A binder for this site on the HMA domain-containing protein from Lacinutrix faces mixed chemistry: aromatic and aliphatic side chains lie among acids and lysines, across helices and loops. It has to cover the nonpolar groups without leaving charges buried and unpaired. The structures and binding outcomes here are all model predictions, not measurements.

Target: MKAIVISKNAKEYTFIKDCIANTKGVSNLEVDIINNKFIFDFSTHNIIEGLREKLIAFGFVVEFIY

Starting antibody Fv: VH: QVQLVQSGAEVKKPGSSVKVSCKASGGSFSKYAISWVRQAPGQGLEWMGRIFPIDGDTNYAQKFQGRVTITADKSTSTAYMELSSLRSEDTAVYYCARLGYKTSGDYNHPGLDVWGQGTAVTVSS VL: DIQMTQSPSSLSASVGDRVTITCRASQSVSSRLSWYQQKPGKAPKLLIYAASNLQSGVPSRFSGSGSGTDFTLTITSLQPEDFATYYCQQITSSTETFGQGTKVEIK

Co-folded model of the target and the binder:
């Protein structure tokens, strides 16, 4: 399954990238720096719920498309 | 009001394991990470690891990798920390704490905002 | 893992003094740094989140500053209830490392 995360916090894109990359069940992470998009494969919908809560807890305003 | 209540003090022998519980009440358990922090007598705070109960994802400090296991049971709103192969230097007070966040402007900022009362674990022969 | 180094390890001060405690990270943590107060026999208490924001109920004599690797906690007029040990903590997506602590003692 494929997801897109869109962030408006461009200055911290490395933190977002690392948070997604360190999430178990995520693979094939691609970063579109120009459009602030993070594109990746995920194995279960529970991973998306967990990742959303983590990004919120770490202070990011993000949109998920999946 | 969110509260974290931990299991009682334990006395253990070297080579054994300890499992400390941390029960949350008064709030949503699955929305926040639970961190485990220990403090040896007269020493500072030492982070051991963290769990996100919503998906069971964990992170461990490198020092404890392979000896610590952190789990959560959403149905009972309880987190657990198990430390194996105990040694005398594992004698400490073990805390659980919620990794909450506070809003400042348009951002959320993490912090350990609710702490359990601590569980004293003594390892002696 | 990221290392957090506090300075000084301890200090002696009088009521009314200005106290400054520093925390240095081994690599940039942006502004993702918290400060905690701990009194003997008690669990730590969150004082400052995101380097400079006061937790609700914390007196305004406490302030925090810094970003990147160098951070400071300041108490502008030390009160009797401020004698405690203070810890900084970084929070990343993978670790939550504490400094070794700074004990503030009555002179």
């Amino acid at each position: 399954m494929k997801a897109i995360v869109i962030s408006k916090n461009a200055k911290e894109y490395t933190f977002i990238k690392d948070c997604i990359a360190n999430t178990k069940g995520v693979s094939n992470l691609e970063v579109d720096i120009i459009n602030n998009k993070f594109i990746f494969d995920f194995s279960t919908h529970n991973i998306i719920e967990g990742l959303r809560e983590k990004l919120i807890a770490f202070g990011f305003v993000v949109e998920f498309i999946y | 009001q969110v509260q974290l209540v931990q299991s009682g003090a334990e006395v253990k022998k070297p080579g054994s394991s300890v499992k400390v519980s941390c029960k949350a009440s008064g709030g949503s358990f699955s929305k926040y990470a639970i961190s485990w922090v220990r403090q040896a007598p007269g020493q500072g705070l030492e982070w051991m690891g963290r769990i996100f109960p919503i998906d069971g994802d964990t992170n461990y400090a490198q020092k404890f990798q392979g000896r610590v296991t952190i789990t959560a049971d959403k149905s009972t709103s309880t987190a657990y920390m198990e430390l194996s192969s105990l040694r005398s230097e594992d004698t400490a007070v073990y805390y659980c704490a919620r990794l909450g966040y506070k809003t400042s402007g348009d951002y959320n900022h993490p912090g350990l905002d609710v702490w359990g009362q601590g569980t004293a674990v003594t390892v002696s022969s | 893992d990221i290392q957090m180094t506090q300075s000084p390890s301890s200090l002696s001060a009088s009521v009314g003094d200005r106290v400054t405690i520093t925390c240095r990270a081994s690599q940039s943590v942006s502004s993702r740094l918290s400060w905690y107060q701990q009194k003997p026999g008690k669990a730590p208490k969150l004082l400052i989140y995101a380097a400079s924001n006061l937790q609700s109920g914390v007196p305004s004599r406490f302030s925090g500053s810094g970003s990147g690797t160098d951070f400071t906690l300041t108490i502008t007029s030390l009160q009797p209830e401020d004698f405690a040990t203070y810890y900084c903590q970084q929070i990343t997506s993978s670790t939550e490392t504490f400094g070794q602590g700074t004990k503030v003692e009555i002179k």

Binder residues carry H: (heavy) or L: (light) and are numbered sequentially along each chain; target residues have no prefix. Each mutant is compared with the parent sequence, the best design so far. The first parent has no reliable modelled pose.

## Mutant 1

For binding to the target, L:S30Y with L:S94L is predicted to be about neutral. In CDR-L1, the ring of L:Y30 lies against E12, while L:L94 in CDR-L3 finds no lasting partner. Neither replacement is kept.

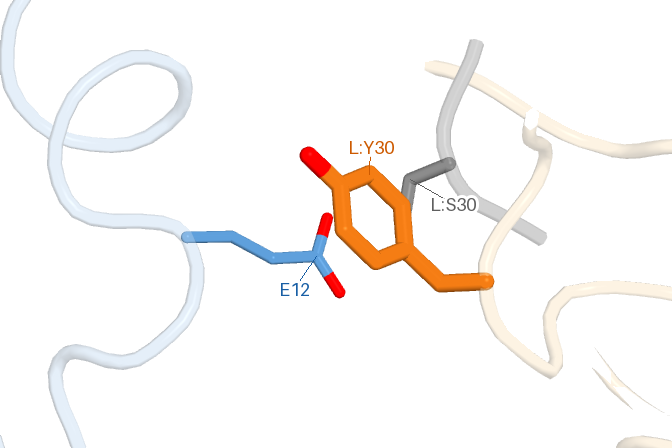
L:S30Y beside E12, with the old side chain gray, the new one orange and target residues blue. In every panel, a dashed line is a polar contact in that particular model; the text goes by what most predictions agree on, which may be fewer bonds.

## Mutant 2

Per the model, H:N108I with L:R32T probably lowers affinity. CDR-H3 trades an amide for a hydrophobic branch, and CDR-L1 loses a positive charge. Neither parent nor mutant docks convincingly, so contacts cannot explain the decline.

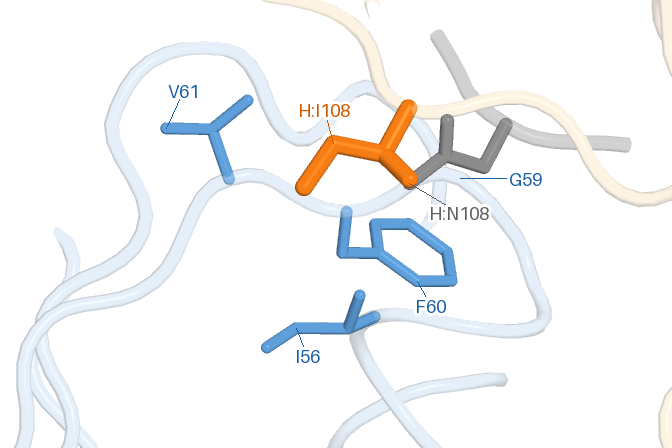
H:N108I with target I56, G59, F60 and V61.

## Mutant 3

Against the parent sequence, H:T58K with L:R32T is predicted to give a poorer binder. The CDR-H2 lysine adds a charge, but the pose remains uncertain. The recurrence of L:R32T hints that the arginine matters, though neither mutant isolates it.

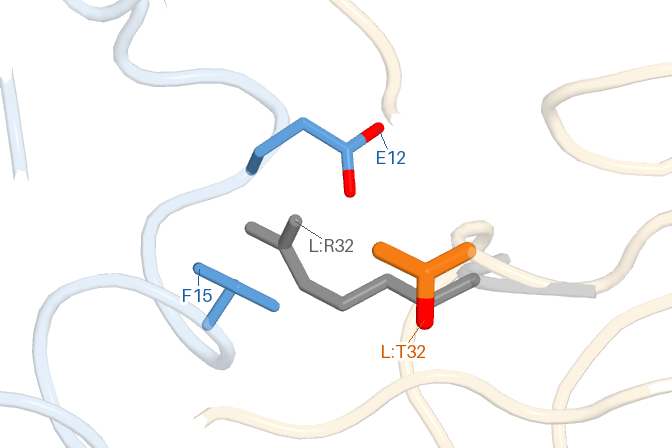
L:R32T with target E12 and F15, the old binder laid onto the new pose.

## Mutant 4

The predicted outcome of H:H109P with L:S30Y is a large improvement. A defined pose emerges, with L:Y30 against E12 and H:P109 grazing F58 and G59. Proline may stiffen CDR-H3 in a useful shape, since the tyrosine brings no gain in mutant 1 alongside a different partner. Both replacements enter the parent sequence.

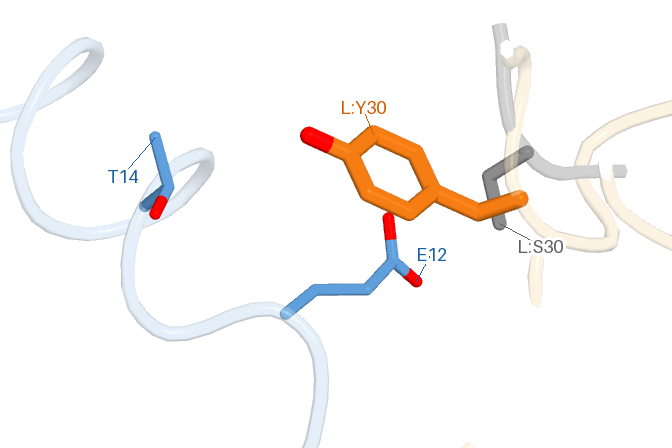
L:S30Y with target E12 and T14.

## Mutant 5

Against the target, H:G105E with H:P109H makes for a much worse binder in the model. The glutamate loses glycine's light touch on V61, and the histidine brushes only G59. H:N108 now rests on G59, but H:Y107 gives up its hydrogen bond to E12 and its packing on F60. Removing glycine or proline could each reshape CDR-H3. The parent stands.

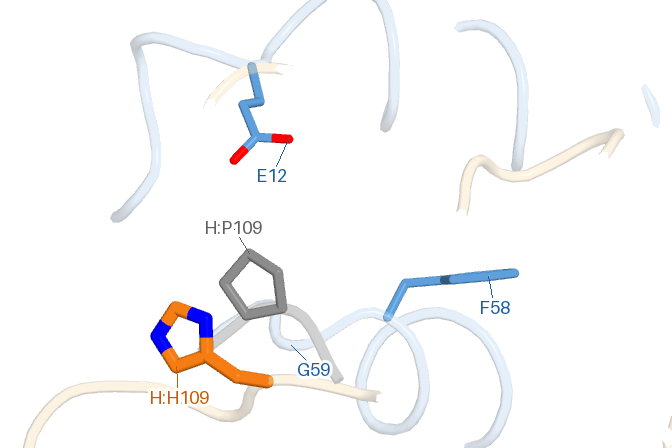
H:P109H with target E12, F58 and G59.

## Mutant 6

For binding, H:P109L with L:Y30S is predicted to be strongly detrimental. Leucine lacks proline's backbone constraint, and serine lacks the ring that covers E12. With both earlier replacements gone, the pose is again uncertain.

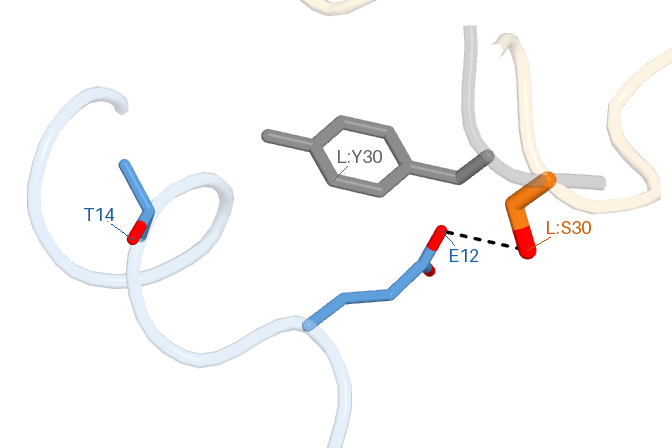
L:Y30S with target E12 and T14.

## Mutant 7

Per the model, H:L99P with L:R32F probably lowers affinity sharply. In the parent, H:L99 of CDR-H3 packs against F58. L:R32 lies against E12, F15, F58 and F60, forms a salt bridge with E12 and hydrogen-bonds to the F58 backbone. Phenylalanine can supply neither polar bond, and proline may distort the loop. No reliable pose remains.

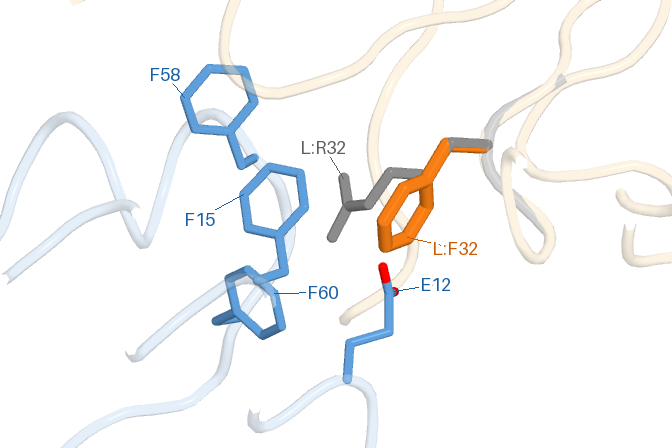
L:R32F with target E12, F15, F58 and F60, the mutant laid onto the earlier pose.

## Mutant 8

Relative to the parent, L:Y30E with L:R32N is predicted to leave a far poorer binder, with no dependable pose. CDR-L1 gains an acid where tyrosine meets E12, and asparagine lacks arginine's reach and charge. Repulsion from E12 is a plausible contributor.

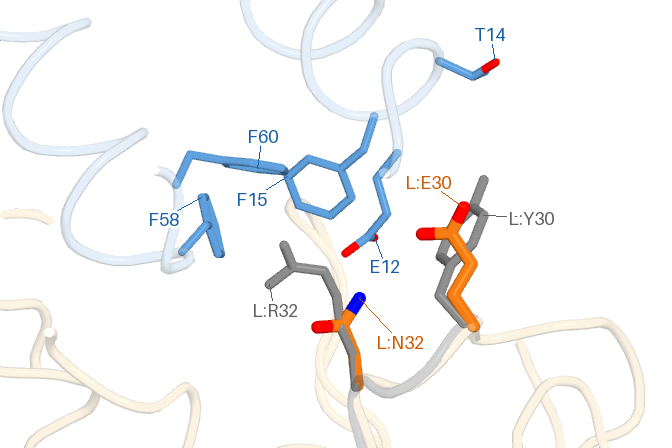
L:R32N and L:Y30E with target E12, T14, F15, F58 and F60, the mutant laid onto the earlier pose.

## Mutant 9

The computed outcome of H:L99G with H:G105K is a large loss. Glycine removes the side chain that meets F58, while lysine adds bulk and charge where the parent just reaches V61. Either could account for the failure to dock convincingly.

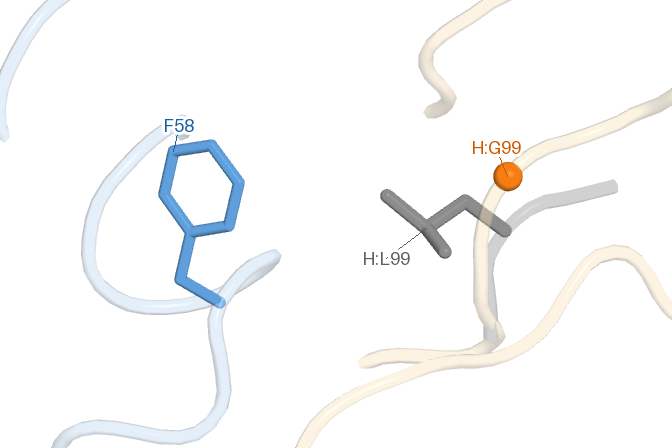
H:L99G with target F58.

## Mutant 10

Against the target, H:D55Q with H:P110F makes for a much weaker predicted binder. In CDR-H2, glutamine forfeits the salt bridge to K54, instead meeting G50 and hydrogen-bonding to the N46 backbone. In CDR-H3, phenylalanine only skims F58, where proline sits snugly. H:F52, H:I54 and H:Y107 also lose packing on A57, G50 and N9, respectively, suggesting a wider shift.

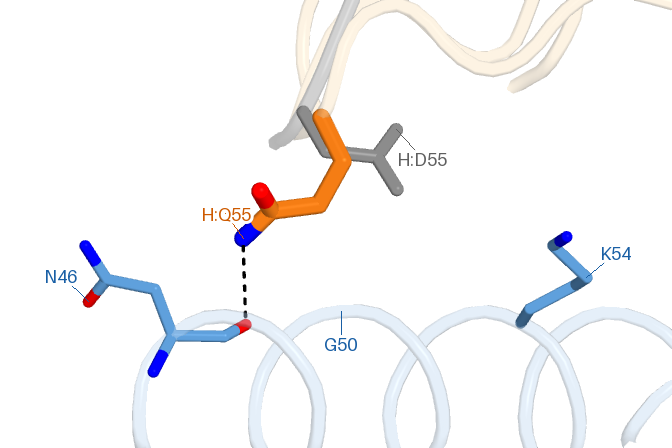
H:D55Q with target N46, G50 and K54.

## Mutant 11

For binding, L:T92A with L:S94L is predicted to be strongly beneficial. Where serine has no stable contact, L:L94 lies along D18, C19 and N22, plausibly adding nonpolar cover to this helix. The smaller L:A92 still grazes F15 but leaves F58.

H:D57 gains a hydrogen bond to N22, H:D55 packs on K54 and H:Y101 reaches I56. Packing is lost between H:F52 and A57, H:Y107 and F60, and L:R32 and F58. The same leucine finds no partner in mutant 1, so its fit seems to depend on context. Both replacements are carried forward, and their shares of the gain are unknown.

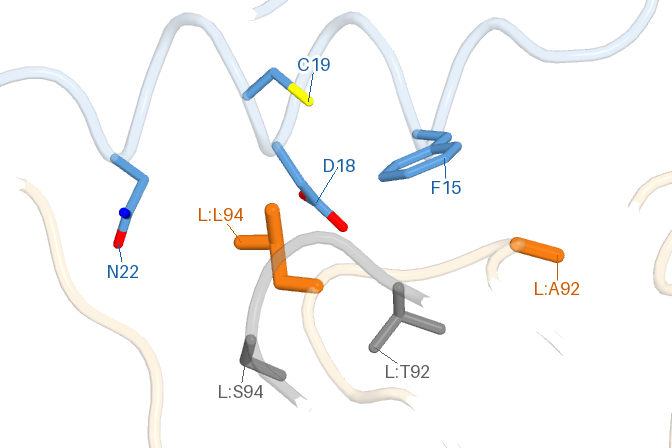
L:S94L and L:T92A with target F15, D18, C19 and N22.

## Mutant 12

Per the model, H:L99D with L:Y30R probably lowers affinity substantially. L:R30 keeps the packing on K11 and E12 and gains a salt bridge to E12, but loses tyrosine's hydrogen bond to the K11 backbone. H:D99 still meets F58, perhaps at the cost of burying a charge. H:K102 gains contact with A57, while H:Y101 leaves I56 and A57 and the H:D57 bond to N22 breaks. The parent is retained.

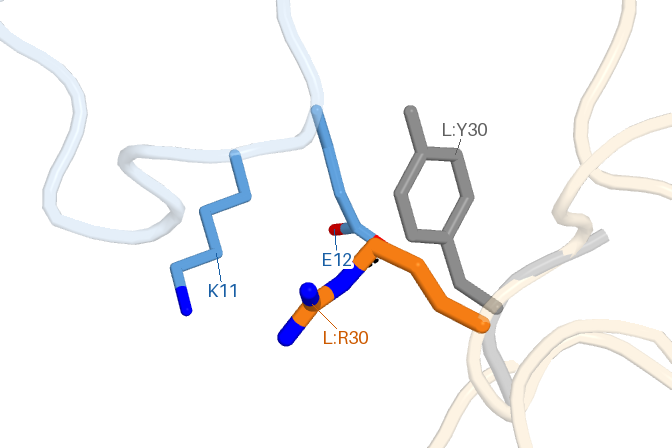
L:Y30R with target K11 and E12.

## Mutant 13

Compared with the parent, H:D55E with H:Y107F is predicted to give a poorer binder. Glutamate keeps the charge but leaves K54 for N46 and G50, suggesting that length matters too. Without the hydroxyl, H:F107 stays on N9 but loses its packing and hydrogen bond with E12. H:N59 takes over the N22 bond from H:D57, H:F52 regains A57, and H:I54 leaves G50.

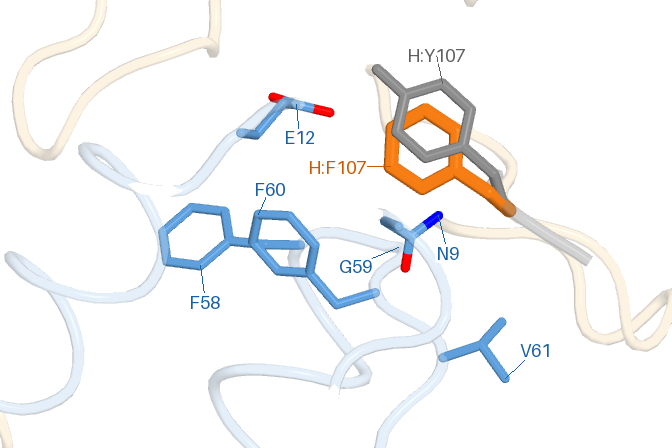
H:Y107F with target N9, E12, F58, G59, F60 and V61.

## Mutant 14

The modelled outcome of L:Y30E with L:L94S is a large loss. L:E30 still lies against K11 and E12, but it loses the backbone hydrogen bond and brings like charges together. Serine gives up leucine's hold on D18, C19 and N22. H:Y107 also leaves E12 and H:D57 loses its bond to N22, so both patches appear to suffer.

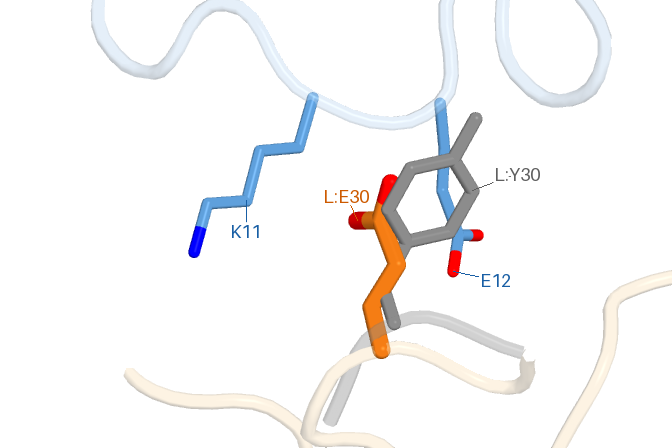
L:Y30E with target K11 and E12.

## Mutant 15

Against the target, H:D55S with L:R32M makes for a far worse predicted binder, with no trustworthy pose. Neutral serine cannot form the salt bridge to K54. Methionine is long like arginine but cannot reproduce its bonds to E12 and the F58 backbone.

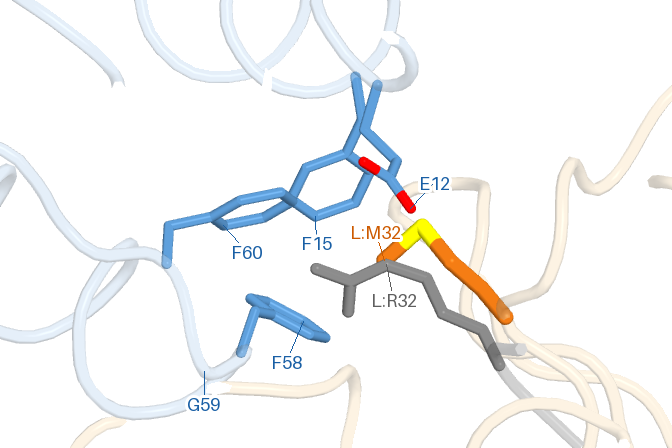
L:R32M with target E12, F15, F58, G59 and F60.

## What the target wants

The best design is mutant 11, carrying H:H109P, L:S30Y, L:T92A and L:S94L. It has a confidently modelled interface and is predicted to bind far better than the start.

Final sequence: VH: QVQLVQSGAEVKKPGSSVKVSCKASGGSFSKYAISWVRQAPGQGLEWMGRIFPIDGDTNYAQKFQGRVTITADKSTSTAYMELSSLRSEDTAVYYCARLGYKTSGDYNPPGLDVWGQGTAVTVSS VL: DIQMTQSPSSLSASVGDRVTITCRASQSVYSRLSWYQQKPGKAPKLLIYAASNLQSGVPSRFSGSGSGTDFTLTITSLQPEDFATYYCQQIASLTETFGQGTKVEIK

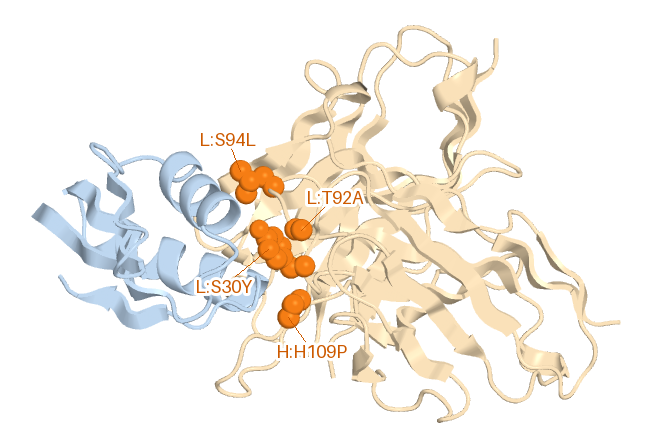
The final complex, with the target pale blue, the binder pale orange and side chains differing from the start as orange spheres.

Replacements come in pairs, so individual preferences are inferences. The predictions favor close packing around F58, supplied by H:L99, H:P110, L:I91, H:F52 and H:R50, with H:Y101 covering I56 and A57. At E12 they favor arginine at L:32, which also lies against F15 and F60, and hydrogen-bonding tyrosines at L:30 and H:107.

K54 is best served by short acids, H:D55 and H:D57, the latter also bonding to N22. Leucine at L:94, accompanied by alanine at L:92, covers the neighboring helix surface. Glycine at H:105 and proline at H:109 appear to suit CDR-H3, where H:N108 makes a backbone hydrogen bond with G59.

The predictions argue against an acid at L:30, a neutral residue at L:32, lengthening or neutralizing H:D55, and replacing H:L99 with glycine, proline or aspartate.